# Fitting an antibody to a MIP18 family-like protein

A tryptophan stood on a helix beside a run of proline-containing loops, the landmark of this site on the target, a MIP18 family-like domain-containing protein. The binder was an antibody Fv, made of paired heavy-chain and light-chain variable domains.

Target sequence: MSVETPPMEGAPLIRPSSTDHPLHEQIVEACRSVFDPEIPVNIYDLGLIYTIEISDEAEVDIIMTLTAPGCPVAGEMPGWVAEAVEPLPGVKQVNVALTWEPPWGMEMMSDEARLELGFM

Starting antibody: VH: QVQLVQSGAEVKKPGSSVKVSCKASGGTFDDLSFSWVRQAPGQGLEYLGYILVMFGYSRYNQKFKGRVTITADKSTSTAYMELSSLRSEDTAVYYCARGDEDGYYGSKLAYWGQGTMVTVSS VL: DVVMTQSPLSLPVTLGQPASISCRSSQSVLFNGSVNLLYWFQQRPGQSPRRLIYKASNRSSGVPDRFSGSGSGTDFTLKISRVEAEDVGVYYCMQSVEFPYTFGQGTKLEIK

All structures and binding changes here were computed, and none was measured in the lab. Each mutant was built on and compared with the reference, the best design up to that point. Residues are numbered sequentially along each chain, without an antibody numbering scheme.

## 1. Light-chain N32T

The modeled complex suggested that light-chain N32T loosened binding. Threonine put a branched side chain into CDR-L1, the first light-chain binding loop. Neither this mutant nor the starting antibody could be placed reliably on the target, so no contacts explained the loss.

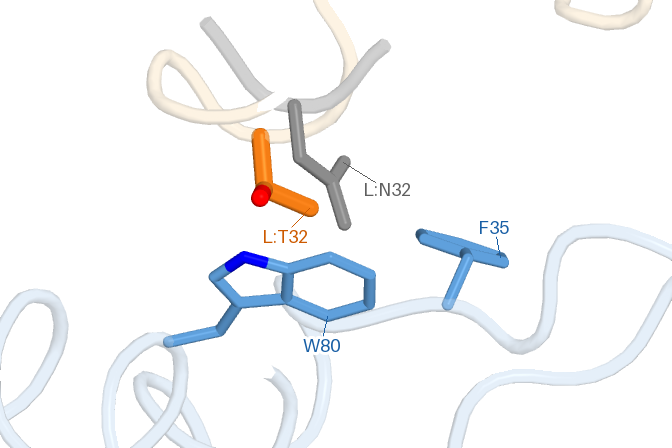
Light-chain N32T, with the old side chain in gray, the new one in orange, and target F35 and W80 in blue. Only one of the repeated predictions is pictured each time, with dashes for its possible hydrogen bonds; the text counts only contacts that most of the models share.

## 2. Light-chain N32I

Light-chain N32I was predicted to impair binding. Isoleucine branches close to the backbone, like threonine, but is entirely nonpolar. The antibody's placement remained uncertain, and asparagine stayed.

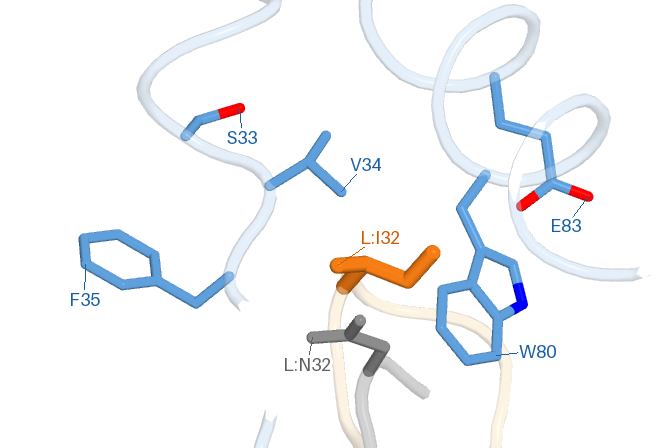
Light-chain N32I with target S33, V34, F35, W80 and E83.

## 3. Light-chain N32D

Compared with the reference, the antibody carrying light-chain N32D showed a probable loss of predicted affinity. Aspartate kept asparagine's shape while adding a negative charge, but there was again no dependable complex to interpret. The starting design remained the reference.

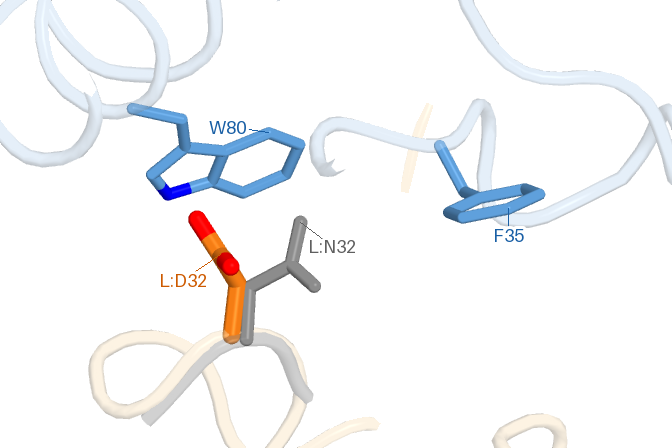
Light-chain N32D with target F35 and W80.

## 4. Heavy-chain D31Y

Bearing heavy-chain D31Y, the antibody was expected to bind more strongly. It now took up a well-defined position, with the new CDR-H1 tyrosine against target A68 and P69. Those small nonpolar residues plausibly suited an aromatic ring better than a charged aspartate. This mutant became the reference.

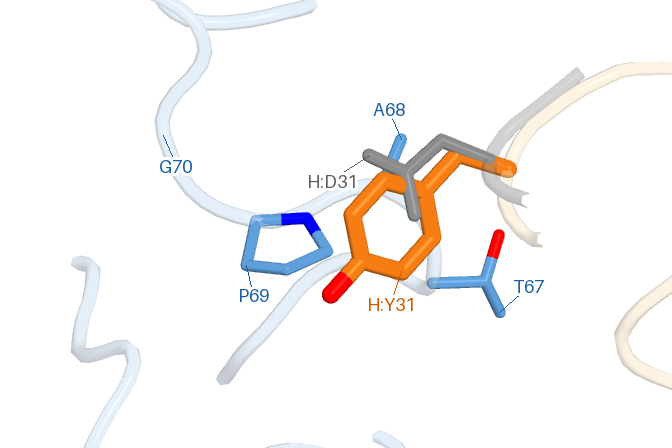
Heavy-chain D31Y with target T67, A68, P69 and G70.

## 5. Heavy-chain S33R

For heavy-chain S33R, predicted affinity went sharply down. The CDR-H1 serine had only grazed target E38, and with arginine the complex was no longer well defined. A positive charge near a glutamate can look attractive, but there may have been no room for so long a side chain. Serine stayed.

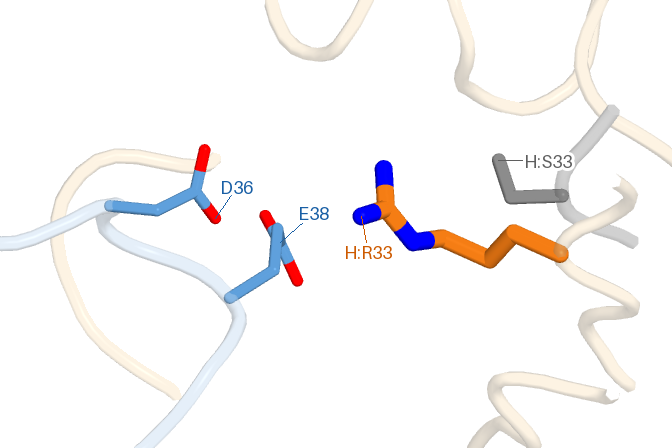
Heavy-chain S33R with target D36 and E38.

## 6. Heavy-chain M54Y

Grafting heavy-chain M54Y onto the reference improved its modeled grip. The CDR-H2 methionine had rested on target W104. Tyrosine kept that contact, reached target P69 and hydrogen-bonded to the W104 backbone. Elsewhere, heavy-chain F55, Y57 and Y104 picked up target M109, F119 and C71, respectively, so the benefit may have come from a wider settling of the interface. The mutation was carried forward.

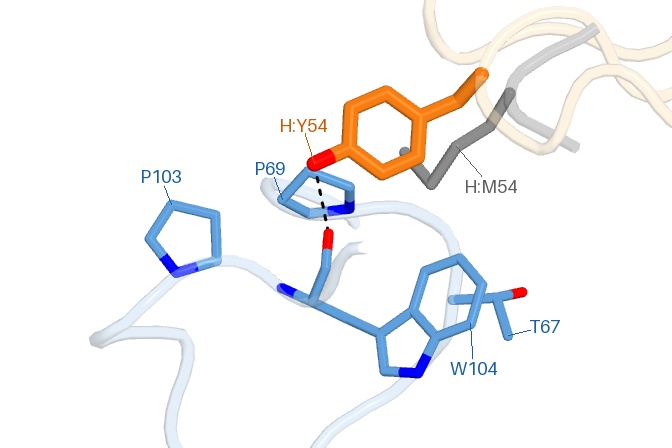
Heavy-chain M54Y with target T67, P69, P103 and W104.

## 7. Light-chain V35L

The modeled complex suggested that light-chain V35L left binding about the same. Valine and leucine at this CDR-L1 position both lay against target E76 and W80, so the extra carbon found no new partner on the helix. Valine was retained.

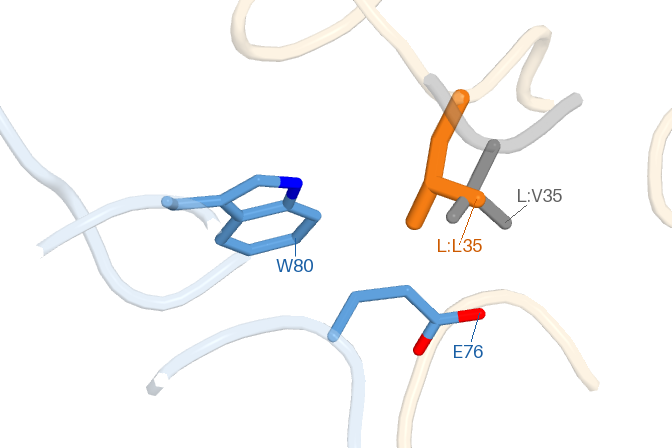
Light-chain V35L with target E76 and W80.

## 8. Heavy-chain Y57V

Heavy-chain Y57V was predicted to impair binding severely. The CDR-H2 tyrosine had spanned target P40, L117 and F119, whereas the mutant could not be placed with confidence. Valine is hydrophobic, but it was probably too short to cover this nonpolar patch. Tyrosine stayed.

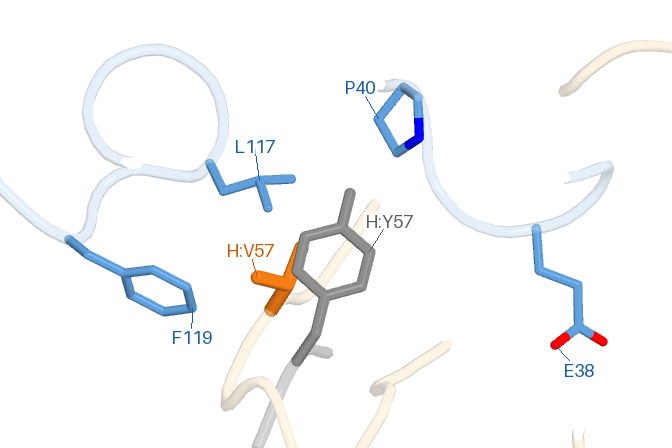
Heavy-chain Y57V with target E38, P40, L117 and F119.

## 9. Heavy-chain L52H

Compared with the reference, the antibody carrying heavy-chain L52H showed little change in computed affinity. Histidine sat against target E38 and I39, as the CDR-H2 leucine had.

Heavy-chain S33 gained a hydrogen bond to target E38, heavy-chain Y57 reached target I39, and light-chain S34 met target W80, while heavy-chain K108 lost its packing against target E38. The reshuffle brought no evident advantage, and leucine was kept.

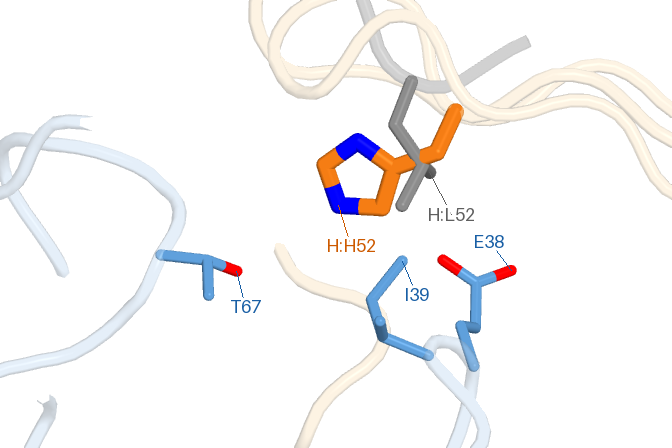
Heavy-chain L52H with target E38, I39 and T67.

## 10. Light-chain Y101W

Bearing light-chain Y101W, the antibody was expected to bind with much the same strength. The CDR-L3 tyrosine had brushed target P37 and E38, and the larger tryptophan merely skimmed P37. Light-chain S34 gained contact with target W80 as light-chain V35 lost target E76. The position seemed peripheral, and the reference stood.

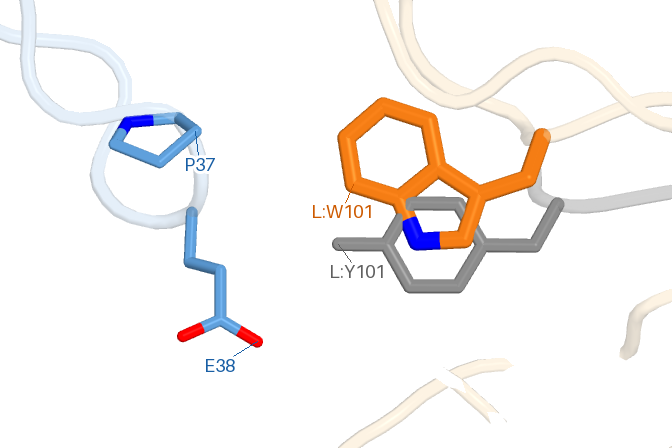
Light-chain Y101W with target P37 and E38.

## 11. Light-chain N32Q

For light-chain N32Q, predicted affinity went up. In the reference, asparagine leaned on target W80. Glutamine preserved that contact, added target V34 and hydrogen-bonded to the backbone of target S33 and F35, although heavy-chain Y104 lost target C71.

One extra methylene apparently brought the amide within reach of the backbone. Threonine, isoleucine and aspartate lacked both that length and the amide, though they had been tested in the starting antibody. Glutamine joined the reference.

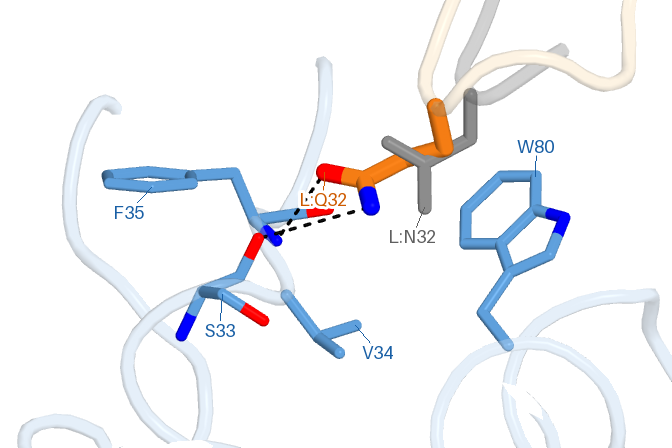
Light-chain N32Q with target S33, V34, F35 and W80.

## 12. Heavy-chain Y54S

Grafting heavy-chain Y54S onto the reference left its modeled grip essentially unchanged. Serine gave up the packing against target P69 and W104 and the backbone hydrogen bond, while heavy-chain Y31 gained contact with target A68.

The ring therefore looked dispensable in this background. Perhaps neighbors compensated, or the earlier gain owed something to removing methionine. Tyrosine remained in the reference.

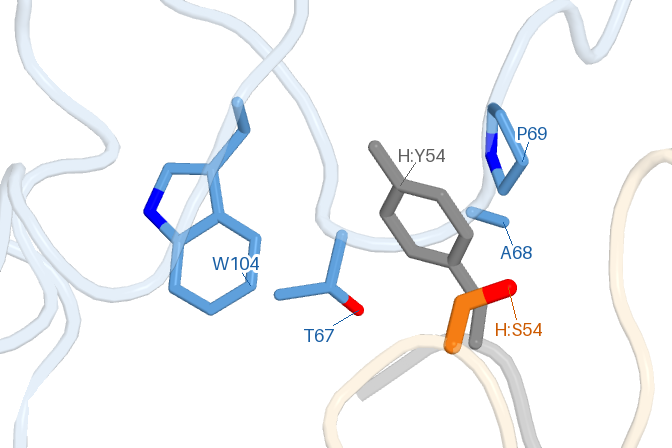
Heavy-chain Y54S with target T67, A68, P69 and W104.

## 13. Light-chain F31Y

The modeled complex suggested that light-chain F31Y loosened binding. The CDR-L1 phenylalanine had nestled among target F35, P37 and W80. Tyrosine traded the F35 packing for a hydrogen bond to that residue's backbone, and light-chain Q32 lost its own bond there. The added hydroxyl may have competed with a well-placed neighbor, and phenylalanine stayed.

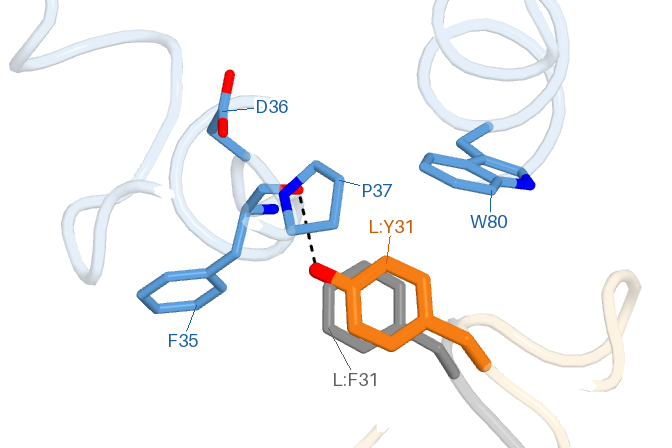
Light-chain F31Y with target F35, D36, P37 and W80.

## 14. Heavy-chain E101V

Heavy-chain E101V was predicted to make no real difference to binding. Neither side chain at this CDR-H3 position made lasting contact with the target, which probably explained why removing the charge mattered so little. The mutation was set aside.

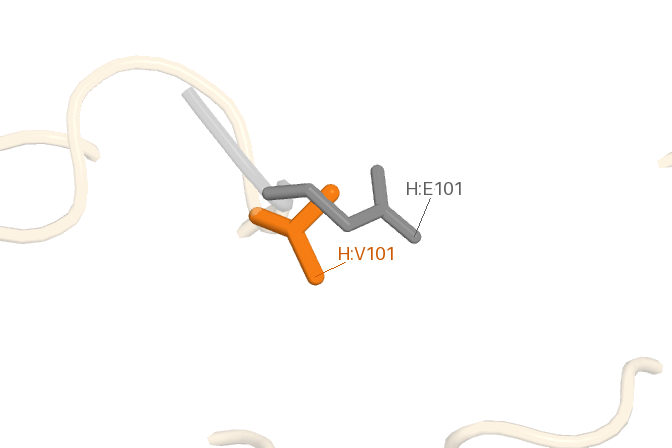
Heavy-chain E101V, with no target residue near enough to be drawn.

## 15. Heavy-chain Y50E

Compared with the reference, the antibody carrying heavy-chain Y50E lost computed affinity. The CDR-H2 tyrosine had hydrogen-bonded to the backbone of target E38, a residue the new glutamate hardly reached. Heavy-chain R59 took up a bond to that backbone, but heavy-chain F55 lost target M106. Removing the ring and placing like charges near each other may both have hurt. Tyrosine was kept.

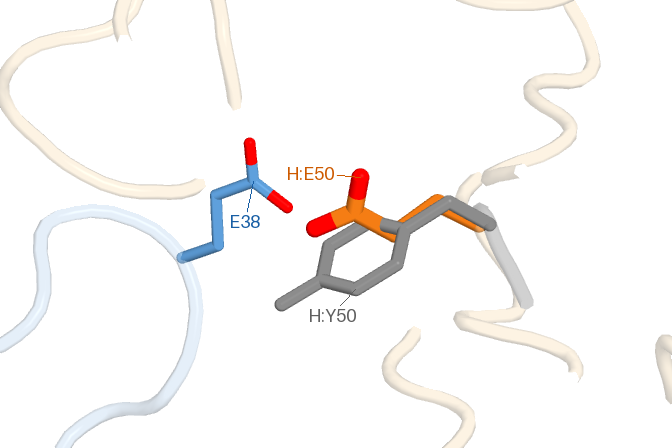
Heavy-chain Y50E with target E38.

## 16. Heavy-chain Y104S

Bearing heavy-chain Y104S, the antibody was expected to bind about as strongly as before. The CDR-H3 tyrosine had lain against target L66 and A68 and hydrogen-bonded to both the backbone and side chain of target T67. Serine kept none of this, and light-chain V35 also lost target W80. The contacts did not explain such tolerance, and the reference was unchanged.

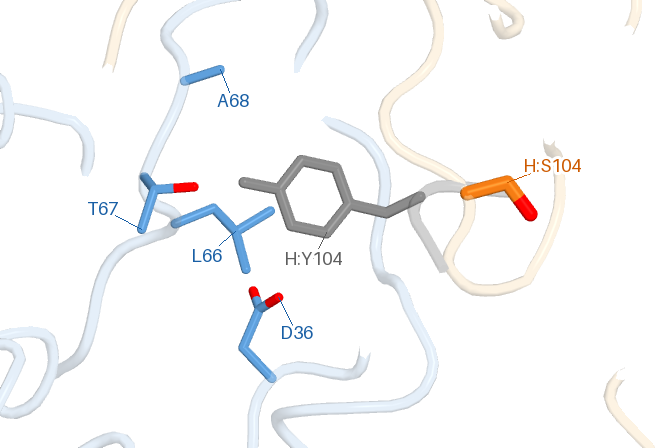
Heavy-chain Y104S with target D36, L66, T67 and A68.

## 17. Heavy-chain F55Q

For heavy-chain F55Q, predicted affinity rose. The CDR-H2 phenylalanine had sat among target I39, L46, W104, M106, M109, L117 and F119. Glutamine retained only I39 and W104 from that group, but packed against target T67 and hydrogen-bonded to it.

Heavy-chain Y54 also gained target T67 and A68, and heavy-chain Y57 gained target I39, while heavy-chain Y104 lost target A68. A well-placed polar bond and a closer fit of neighboring residues may have outweighed the lost hydrophobic contact. The mutation was kept.

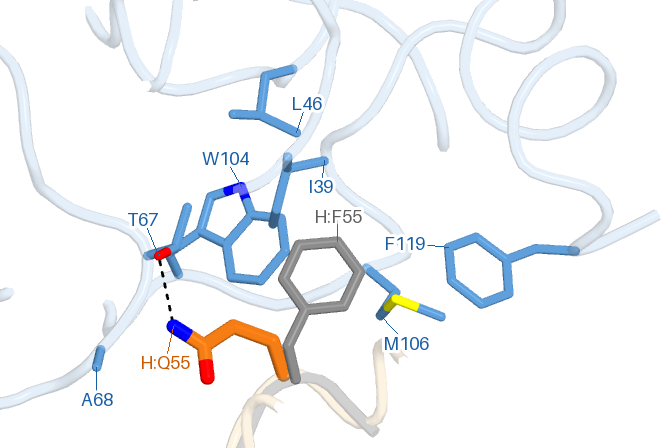
Heavy-chain F55Q with target I39, L46, T67, A68, W104, M106 and F119.

## The resulting antibody

The best design combined heavy-chain D31Y+M54Y+F55Q with light-chain N32Q. Its predicted binding was far better than that of the starting antibody, and its interface was modeled with confidence.

Final sequence: VH: QVQLVQSGAEVKKPGSSVKVSCKASGGTFDYLSFSWVRQAPGQGLEYLGYILVYQGYSRYNQKFKGRVTITADKSTSTAYMELSSLRSEDTAVYYCARGDEDGYYGSKLAYWGQGTMVTVSS VL: DVVMTQSPLSLPVTLGQPASISCRSSQSVLFQGSVNLLYWFQQRPGQSPRRLIYKASNRSSGVPDRFSGSGSGTDFTLKISRVEAEDVGVYYCMQSVEFPYTFGQGTKLEIK

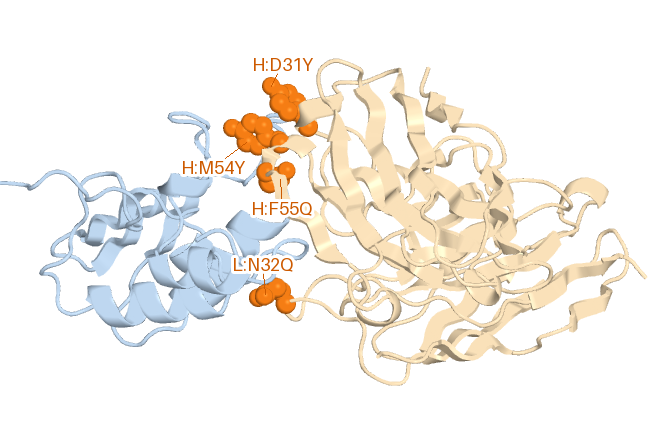
The whole final complex, with the target in pale blue, the antibody in pale orange and the side chains that differ from the start as orange spheres.

## What this target wanted from a binder

On the heavy chain, the predictions favored aromatic rings over nonpolar patches, with Y31 on target P69 and Y57 across target I39, P40, L117 and F119. They also favored hydrogen-bonding side chains of suitable reach, with Y50 meeting the backbone of target E38 and Q55 meeting target T67. At heavy-chain position 54, tyrosine beat methionine, but serine later did about as well.

On the light chain, the favored arrangement centered on target W80. It used a ring without a hydroxyl at position 31, a long neutral amide at 32, and either valine or leucine at 35.

In the final model, heavy-chain Y105 also bridged target P37 and the helix bearing W80, while heavy-chain K108 and light-chain K55 formed salt bridges with target E38 and E76, respectively. These positions were never mutated, so their importance remained untested.

The predictions argued most strongly against a bulky arginine at heavy-chain 33 and a short valine at heavy-chain 57. They also disfavored acidic side chains at heavy-chain 31 and 50, tyrosine at light-chain 31, and threonine, isoleucine and probably aspartate at light-chain 32.